A nanobody against a Thermoproteota C2 domain-containing protein

An exposed valine, set on a helix among charged side chains, marked the binding site on this C2 domain-containing protein from Thermoproteota. The binder was a nanobody, and both chains are numbered sequentially rather than by an antibody scheme. Nothing was measured in a laboratory: every structure and outcome was computed.

Target sequence: MSPAMSEDVLLLSIEQPVGYQVKELKGLIYASRPISLTVAGLEAELDVILEKLRHDAKKMGANAVLGLRIETRRVVGVGGEWVLLLAYGTAAVIEKEKQA

Starting binder sequence: QVQLVESGGGLVQAGGSLRLSCAASGFTEYIIMMNWFRRAPGKEREFVAAILWRGGRTFYTDSVQGRFTISRDHAKNTVSLQMNSLRPEDTAVYYCAAIGLGTYDLADYWGQGTRVTVSA

Computed backbone of the complex, before any changes:
Amino acid sequence: MSPAMSEDVLLLSIEQPVGYQVKELKGLIYASRPISLTVAGLEAELDVILEKLRHDAKKMGANAVLGLRIETRRVVGVGGEWVLLLAYGTAAVIEKEKQA
Amino acid sequence: QVQLVESGGGLVQAGGSLRLSCAASGFTEYIIMMNWFRRAPGKEREFVAAILWRGGRTFYTDSVQGRFTISRDHAKNTVSLQMNSLRPEDTAVYYCAAIGLGTYDLADYWGQGTRVTVSA
Repeated sequence: MSPAMSEDVLLLSIEQPVGYQVKELKGLIYASRPISLTVAGLEAELDVILEKLRHDAKKMGANAVLGLRIETRRVVGVGGEWVLLLAYGTAAVIEKEKQA
Repeated sequence: QVQLVESGGGLVQAGGSLRLSCAASGFTEYIIMMNWFRRAPGKEREFVAAILWRGGRTFYTDSVQGRFTISRDHAKNTVSLQMNSLRPEDTAVYYCAAIGLGTYDLADYWGQGTRVTVSA
């Protein structure tokens, strides 16, 4: 069984997670990957870029990526058409709020 | 840098089975995903299967779903492709590929390929 290091980083599309407080902001984090798409390959490529984000966030000492956005851009060039996958957000340390 | 070496290719009759193996060496702790691609004579390279290195989630192209199984072995730094119920249209050079952390961003690494021929 693999260590749970990258699995401990929450990837969140929201910027202010309800029930959590932001203890520390680590800054901008992003990953990008130019790919030639087939339908069968996109899910695999998305998981790769997200795993890279988890890995990089952990190295920064973060346990979350907030405001995560995933974008695709069609790029046309000499070698044909490409899709650029881009994911970005704010690496941060979050903790559960104390309940009354 | 990651180096990939495939093995297990050969000649097999339709309906038969083969197991391909790919050994990874070098900076293998930076591998995120291992893949198999194939190139049939006169065709472009196509995706066959992939496995996330740490989590083990698998992906397959439709034409091999249910017949091929990708697996990984962390201790040996290998990925395998069990190919069952082989058909002549599975004839191709099969390439192992890895996606990992390179010098600047994600990088792709490729093996030299292993030939699989499925006879009628």

That valine, target Val48, lay against binder Ile32 and Met33 from CDR1, the first binding loop, and Ile99 and Leu106 from CDR3. The helix's acidic Glu43, Asp47 and Glu51 faced the binder's CDR2, while target Arg33, Lys52 and His55 faced CDR3. Each mutant of the binder was compared with the reference, meaning the best design up to that point, initially the starting sequence.

1. According to the prediction, Met33Asp with Leu52Ile made the binder worse at holding the target. In the reference, binder Met33 rested on target Ala44 and Val48, and Leu52 of CDR2 lay against target Asp47. The mutant could not be placed reliably, so its contacts were unknown. A charge facing two nonpolar residues was a plausible cause, although this pair alone could not separate the two changes.

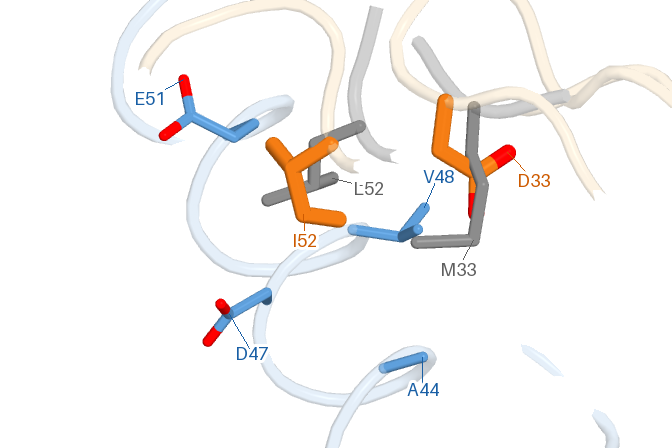
Leu52Ile and Met33Asp near target Ala44, Asp47, Val48 and Glu51, with old side chains in gray, new ones in orange and target residues in blue. Here and below, any dashes link polar atoms that lie close in one sampled model; the discussion ignores those that don't recur across predictions.

2. From what the model said, Ile32Asp likely diminished binding severely. Binder Ile32 had leaned on target Val48 and Glu51, and no dependable arrangement emerged without it. Aspartate probably both withdrew hydrophobic cover from the valine and brought a negative charge toward the glutamate.

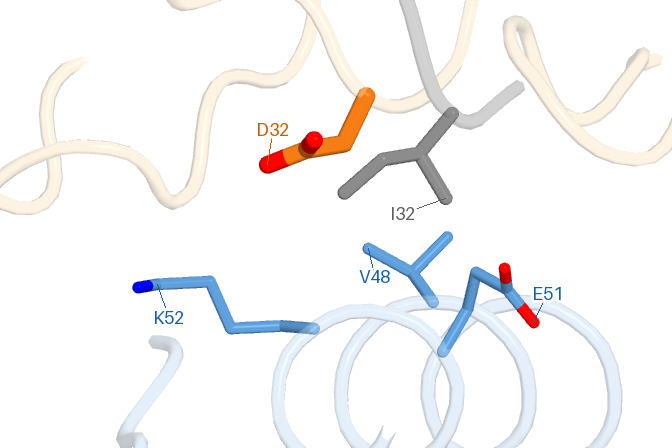
Ile32Asp with target Val48, Glu51 and Lys52.

3. Where Met33Asp was made alone, predicted affinity dropped steeply. The binder's position became uncertain, but a carboxylate is costly to strip of water and presumably could not replace methionine against target Ala44 and Val48. This change was therefore damaging by itself. The contacts did not explain why the loss had been smaller alongside Leu52Ile.

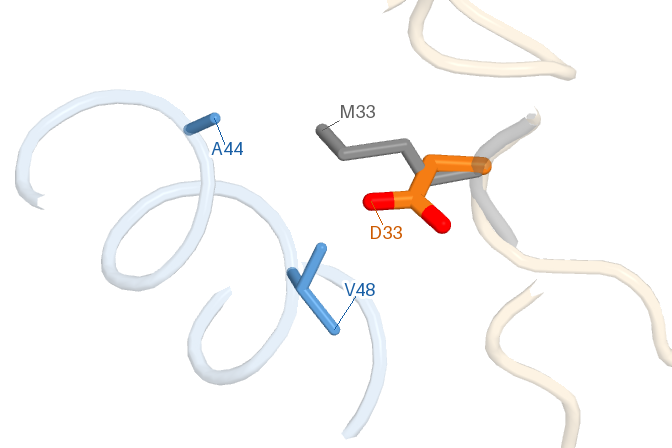
Met33Asp laid onto the reference pose, beside target Ala44 and Val48.

4. With Ile32Glu and Asp105His in place, modelled binding fell sharply. Binder Ile32 had covered target Val48 and Glu51, whereas Asp105 of CDR3 had only grazed target Ser32 and Lys52. The mutant gave no trustworthy complex. Its failure resembled that of Ile32Asp, suggesting that a longer acid fitted no better, though the histidine may have contributed.

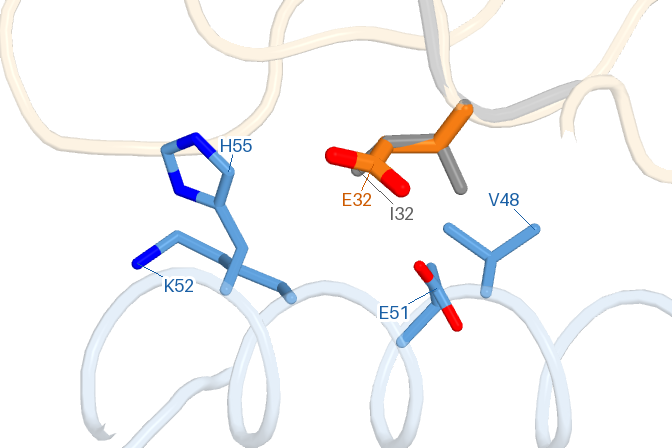
Ile32Glu laid onto the reference pose, near target Val48, Glu51, Lys52 and His55.

5. Arg57Asn with Asp105Ser was predicted to impair binding greatly. Arg57 of CDR2 had formed salt bridges with target Glu43 and Asp47, while binder Asp105 sat at the fringe. Asparagine is short and neutral, so it could not supply those charge pairs. That was a reasonable explanation, but with two changes and no reliable structure it remained an inference.

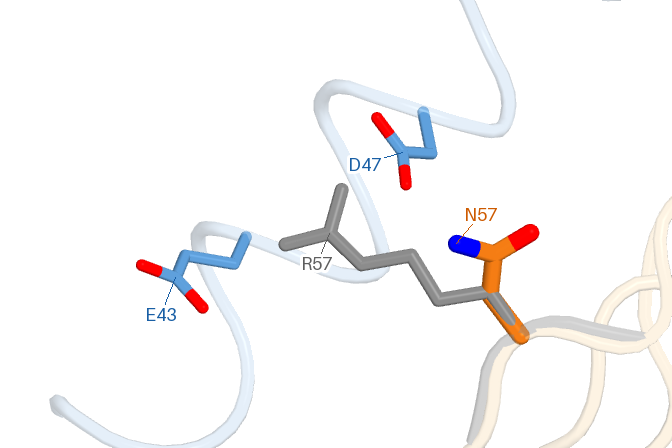
Arg57Asn superimposed on the reference pose, with target Glu43 and Asp47.

6. Set against the reference, Arg57Tyr came out worse in the prediction. Here the binder arginine that bridged target Glu43 and Asp47 was replaced on its own, and the new contacts could not be established. Tyrosine offers bulk and a hydrogen-bonding hydroxyl, but these apparently did not make up for a positive charge opposite two acids.

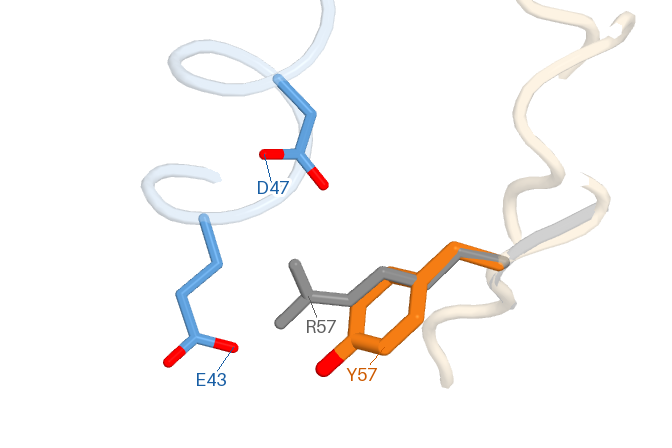
Arg57Tyr laid onto the reference pose, beside target Glu43 and Asp47.

7. Leu52Lys made the binder better at holding the target, according to the prediction. Leucine had merely touched target Asp47, whereas lysine lay along target Glu51 and formed a salt bridge with it. Binder Phe47, in the framework, also gained contact with target Gly41. These gains seemed to outweigh the lysine's closeness to positively charged target Arg54 and the loss of the bridge from binder Arg57 to target Glu43. This mutant became the reference.

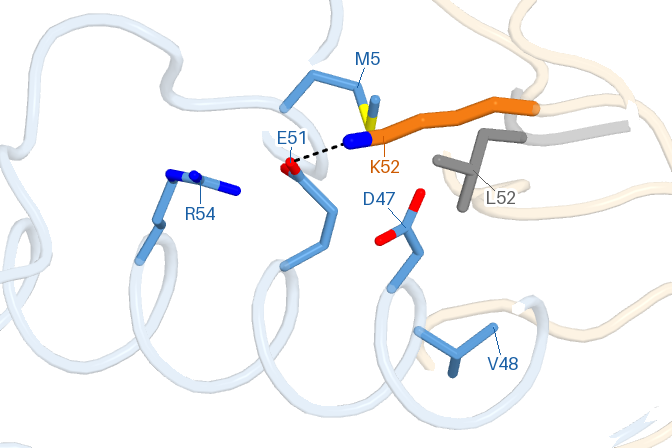
Leu52Lys among target Met5, Asp47, Val48, Glu51 and Arg54.

8. The model indicated that Lys52Glu with Phe59Tyr likely diminished binding by a wide margin. Binder Lys52 had paired with target Glu51, and Phe59 of CDR2 had spread over target Glu43, Ala44 and Asp47. No convincing placement was found for the mutant. Reversing the charge could have turned attraction into repulsion, and the added hydroxyl could have crowded the helix, but neither change was tested alone.

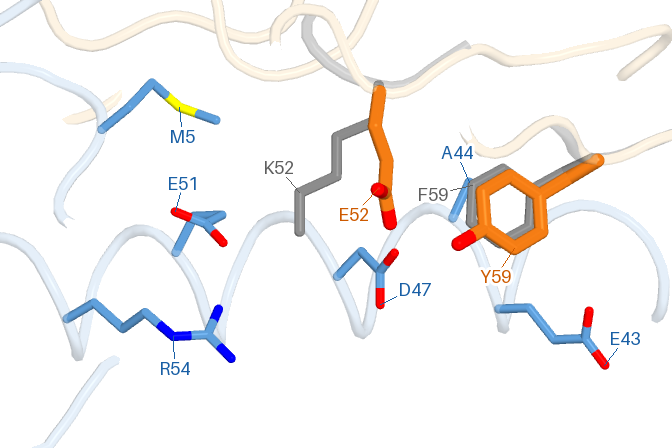
Phe59Tyr and Lys52Glu laid onto the reference pose, near target Glu43, Ala44, Asp47 and Glu51.

9. Where Arg54Leu was made, computed affinity was roughly preserved. In this reference, Arg54 of CDR2 had no consistent partner on the target, so there was probably little to lose. Leucine touched target Met5, and binder Tyr30 gained packing and a hydrogen bond with target Glu51. The added contacts brought no clear advantage, and the change was not kept.

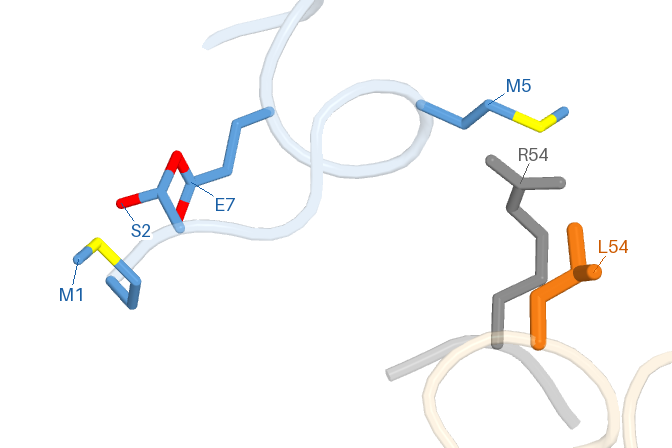
Arg54Leu with target Met1, Ser2, Met5 and Glu7.

10. With Ile99Ser and Asp105Ile in place, predicted binding fell a long way. Binder Ile99 had nestled against target Arg33 and Val48, while binder Asp105 only brushed target Lys52. The mutant's contacts were unresolved. A small, polar serine may have left a gap beside the valine, although a cost from the isoleucine at position 105 could not be excluded.

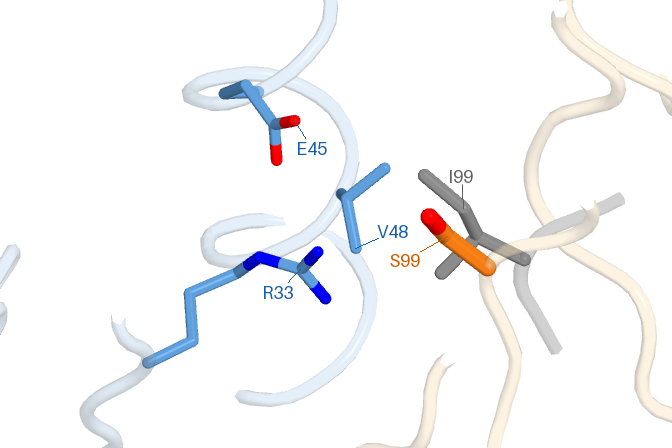
Ile99Ser beside target Arg33, Glu45 and Val48.

11. Arg57Lys probably made little difference to binding, as modelled. Lysine kept the salt bridge that arginine had made with target Asp47. Taken with the tyrosine result, this suggested that binder position 57 needed a positive charge on a long side chain more than it needed arginine's particular shape. The reference retained arginine.

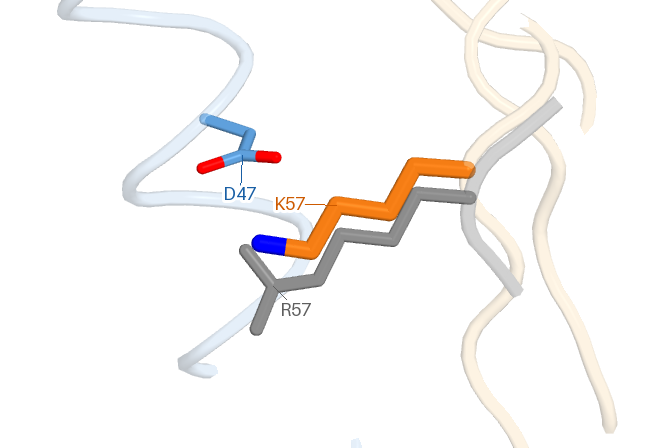
Arg57Lys opposite target Asp47.

12. Compared with the reference, Leu106Phe was predicted to bind better. In that reference, Leu106 of CDR3 touched target Val48 and Lys52; phenylalanine kept both and also reached target Arg33 and Ile49. The larger ring plausibly filled the space between helix and strand, where the carbon stems of lysine and arginine add nonpolar surface. Binder Tyr30 also gained a hydrogen bond to target Glu51 and contact with target His55. The change joined Leu52Lys in the new reference.

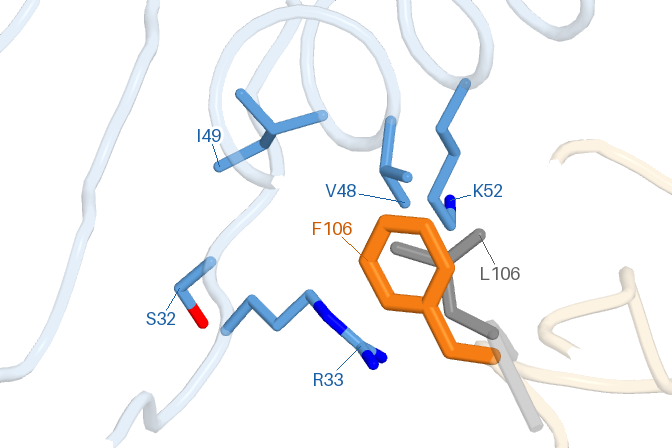
Leu106Phe among target Ser32, Arg33, Val48, Ile49 and Lys52.

13. According to the prediction, Tyr30Gly with Arg57Ser left the binder far worse at holding the target. Tyr30 of CDR1 had hydrogen-bonded to target Glu51 and rested on target His55, and binder Arg57 had paired with target Asp47. Neither small replacement kept a lasting contact. Two loops lost a point of attachment at once, so the blame could not be divided.

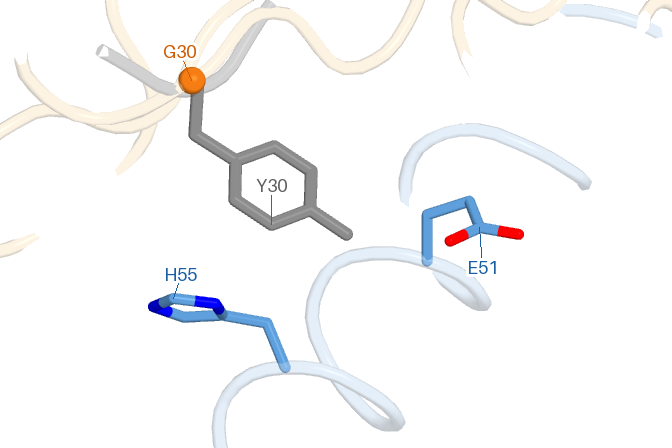
Tyr30Gly near target Glu51 and His55.

14. From what the model said, Phe59Asp likely weakened binding drastically. The binder's ring had covered target Glu43, Ala44 and Asp47. Aspartate gave up that packing and set its negative charge close to target Glu43. Lost surface and repulsion probably both mattered, since even an acidic stretch of helix offers carbon atoms for a ring to lie on.

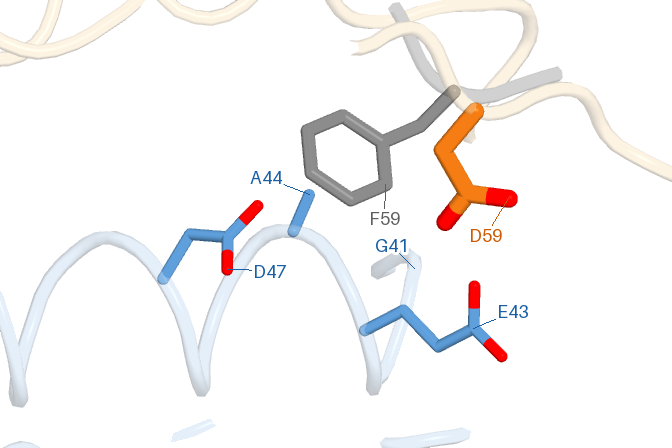
Phe59Asp with target Gly41, Glu43, Ala44 and Asp47.

15. Where Phe59Leu and Phe106Asp were made together, expected affinity plunged. Binder Phe59 had lain over target Glu43, Ala44 and Asp47, and binder Phe106 over target Arg33, Val48, Ile49 and Lys52. The mutant had no well-defined bound position. Aspartate might seem suited to the two basic neighbours, but it would also face valine and isoleucine. That mismatch, reduced packing at position 59, or both could have caused the loss.

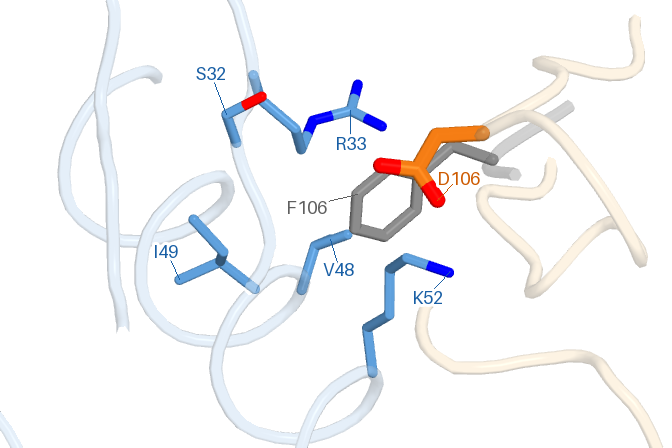
Phe106Asp among target Ser32, Arg33, Val48, Ile49 and Lys52.

16. With Tyr30Trp and Lys52Arg in place, predicted binding rose. Binder Trp30 stayed against target His55 but lost tyrosine's hydrogen bond to target Glu51. At binder position 52, the salt bridge moved from target Glu51 to Asp47, with target Arg54 still close. The binder's own Arg54 now bridged target Asp8 and Glu51, and its Met33 gained contact with target Asp47. The charges may have been better distributed, though neither change could be credited alone. Both were kept.

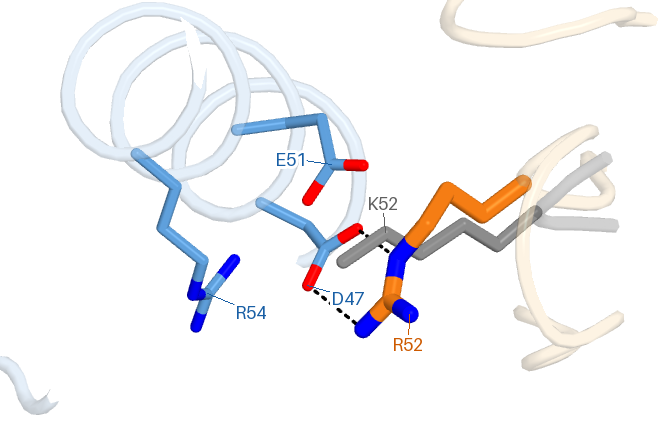
Lys52Arg beside target Asp47, Glu51 and Arg54.

The best design overall carried Tyr30Trp, Leu52Arg and Leu106Phe relative to the start. It was predicted to bind far better than the starting binder, and its interface was modelled with confidence.

Final binder sequence: QVQLVESGGGLVQAGGSLRLSCAASGFTEWIIMMNWFRRAPGKEREFVAAIRWRGGRTFYTDSVQGRFTISRDHAKNTVSLQMNSLRPEDTAVYYCAAIGLGTYDFADYWGQGTRVTVSA

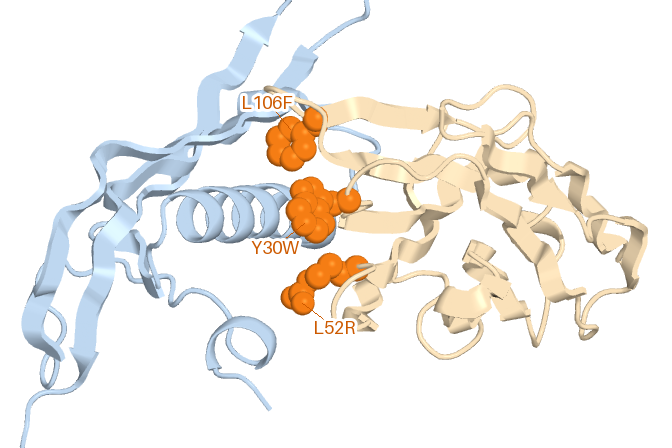
The whole final complex, with the target in pale blue, the binder in pale orange and the side chains that differ from the start as orange spheres.

The predictions favored a hydrophobic cover over target Val48, built from binder Ile32, Met33, Ile99 and Phe106, with the ring at 106 preferred to leucine. Further binder rings flanked it: Phe59 over target Glu43, Ala44 and Asp47, and Trp30 against target His55. The evidence for positions 30 and 99 came only from paired changes.

Opposite the helix's acids, the predictions favored long, positive side chains, either lysine or arginine, at binder positions 52 and 57. Binder position 54 tolerated leucine when its arginine had no stable partner, although that arginine made two salt bridges in the final design. Other contacts were never varied: binder Glu44 and Phe47 held the target loop from Thr38 to Gly41, binder Leu101 lay on target Lys52 and His55, and binder Asp108 paired with target Arg33.

The clearest things to avoid were acids at binder positions 32, 33 and 59 and a neutral residue at 57. Paired changes also cast doubt on acids at 52 and 106, serine at 99 and glycine at 30. Overall, the predictions favored a binder that kept its centre nonpolar and well filled and met the target's acids with positive charges from CDR2.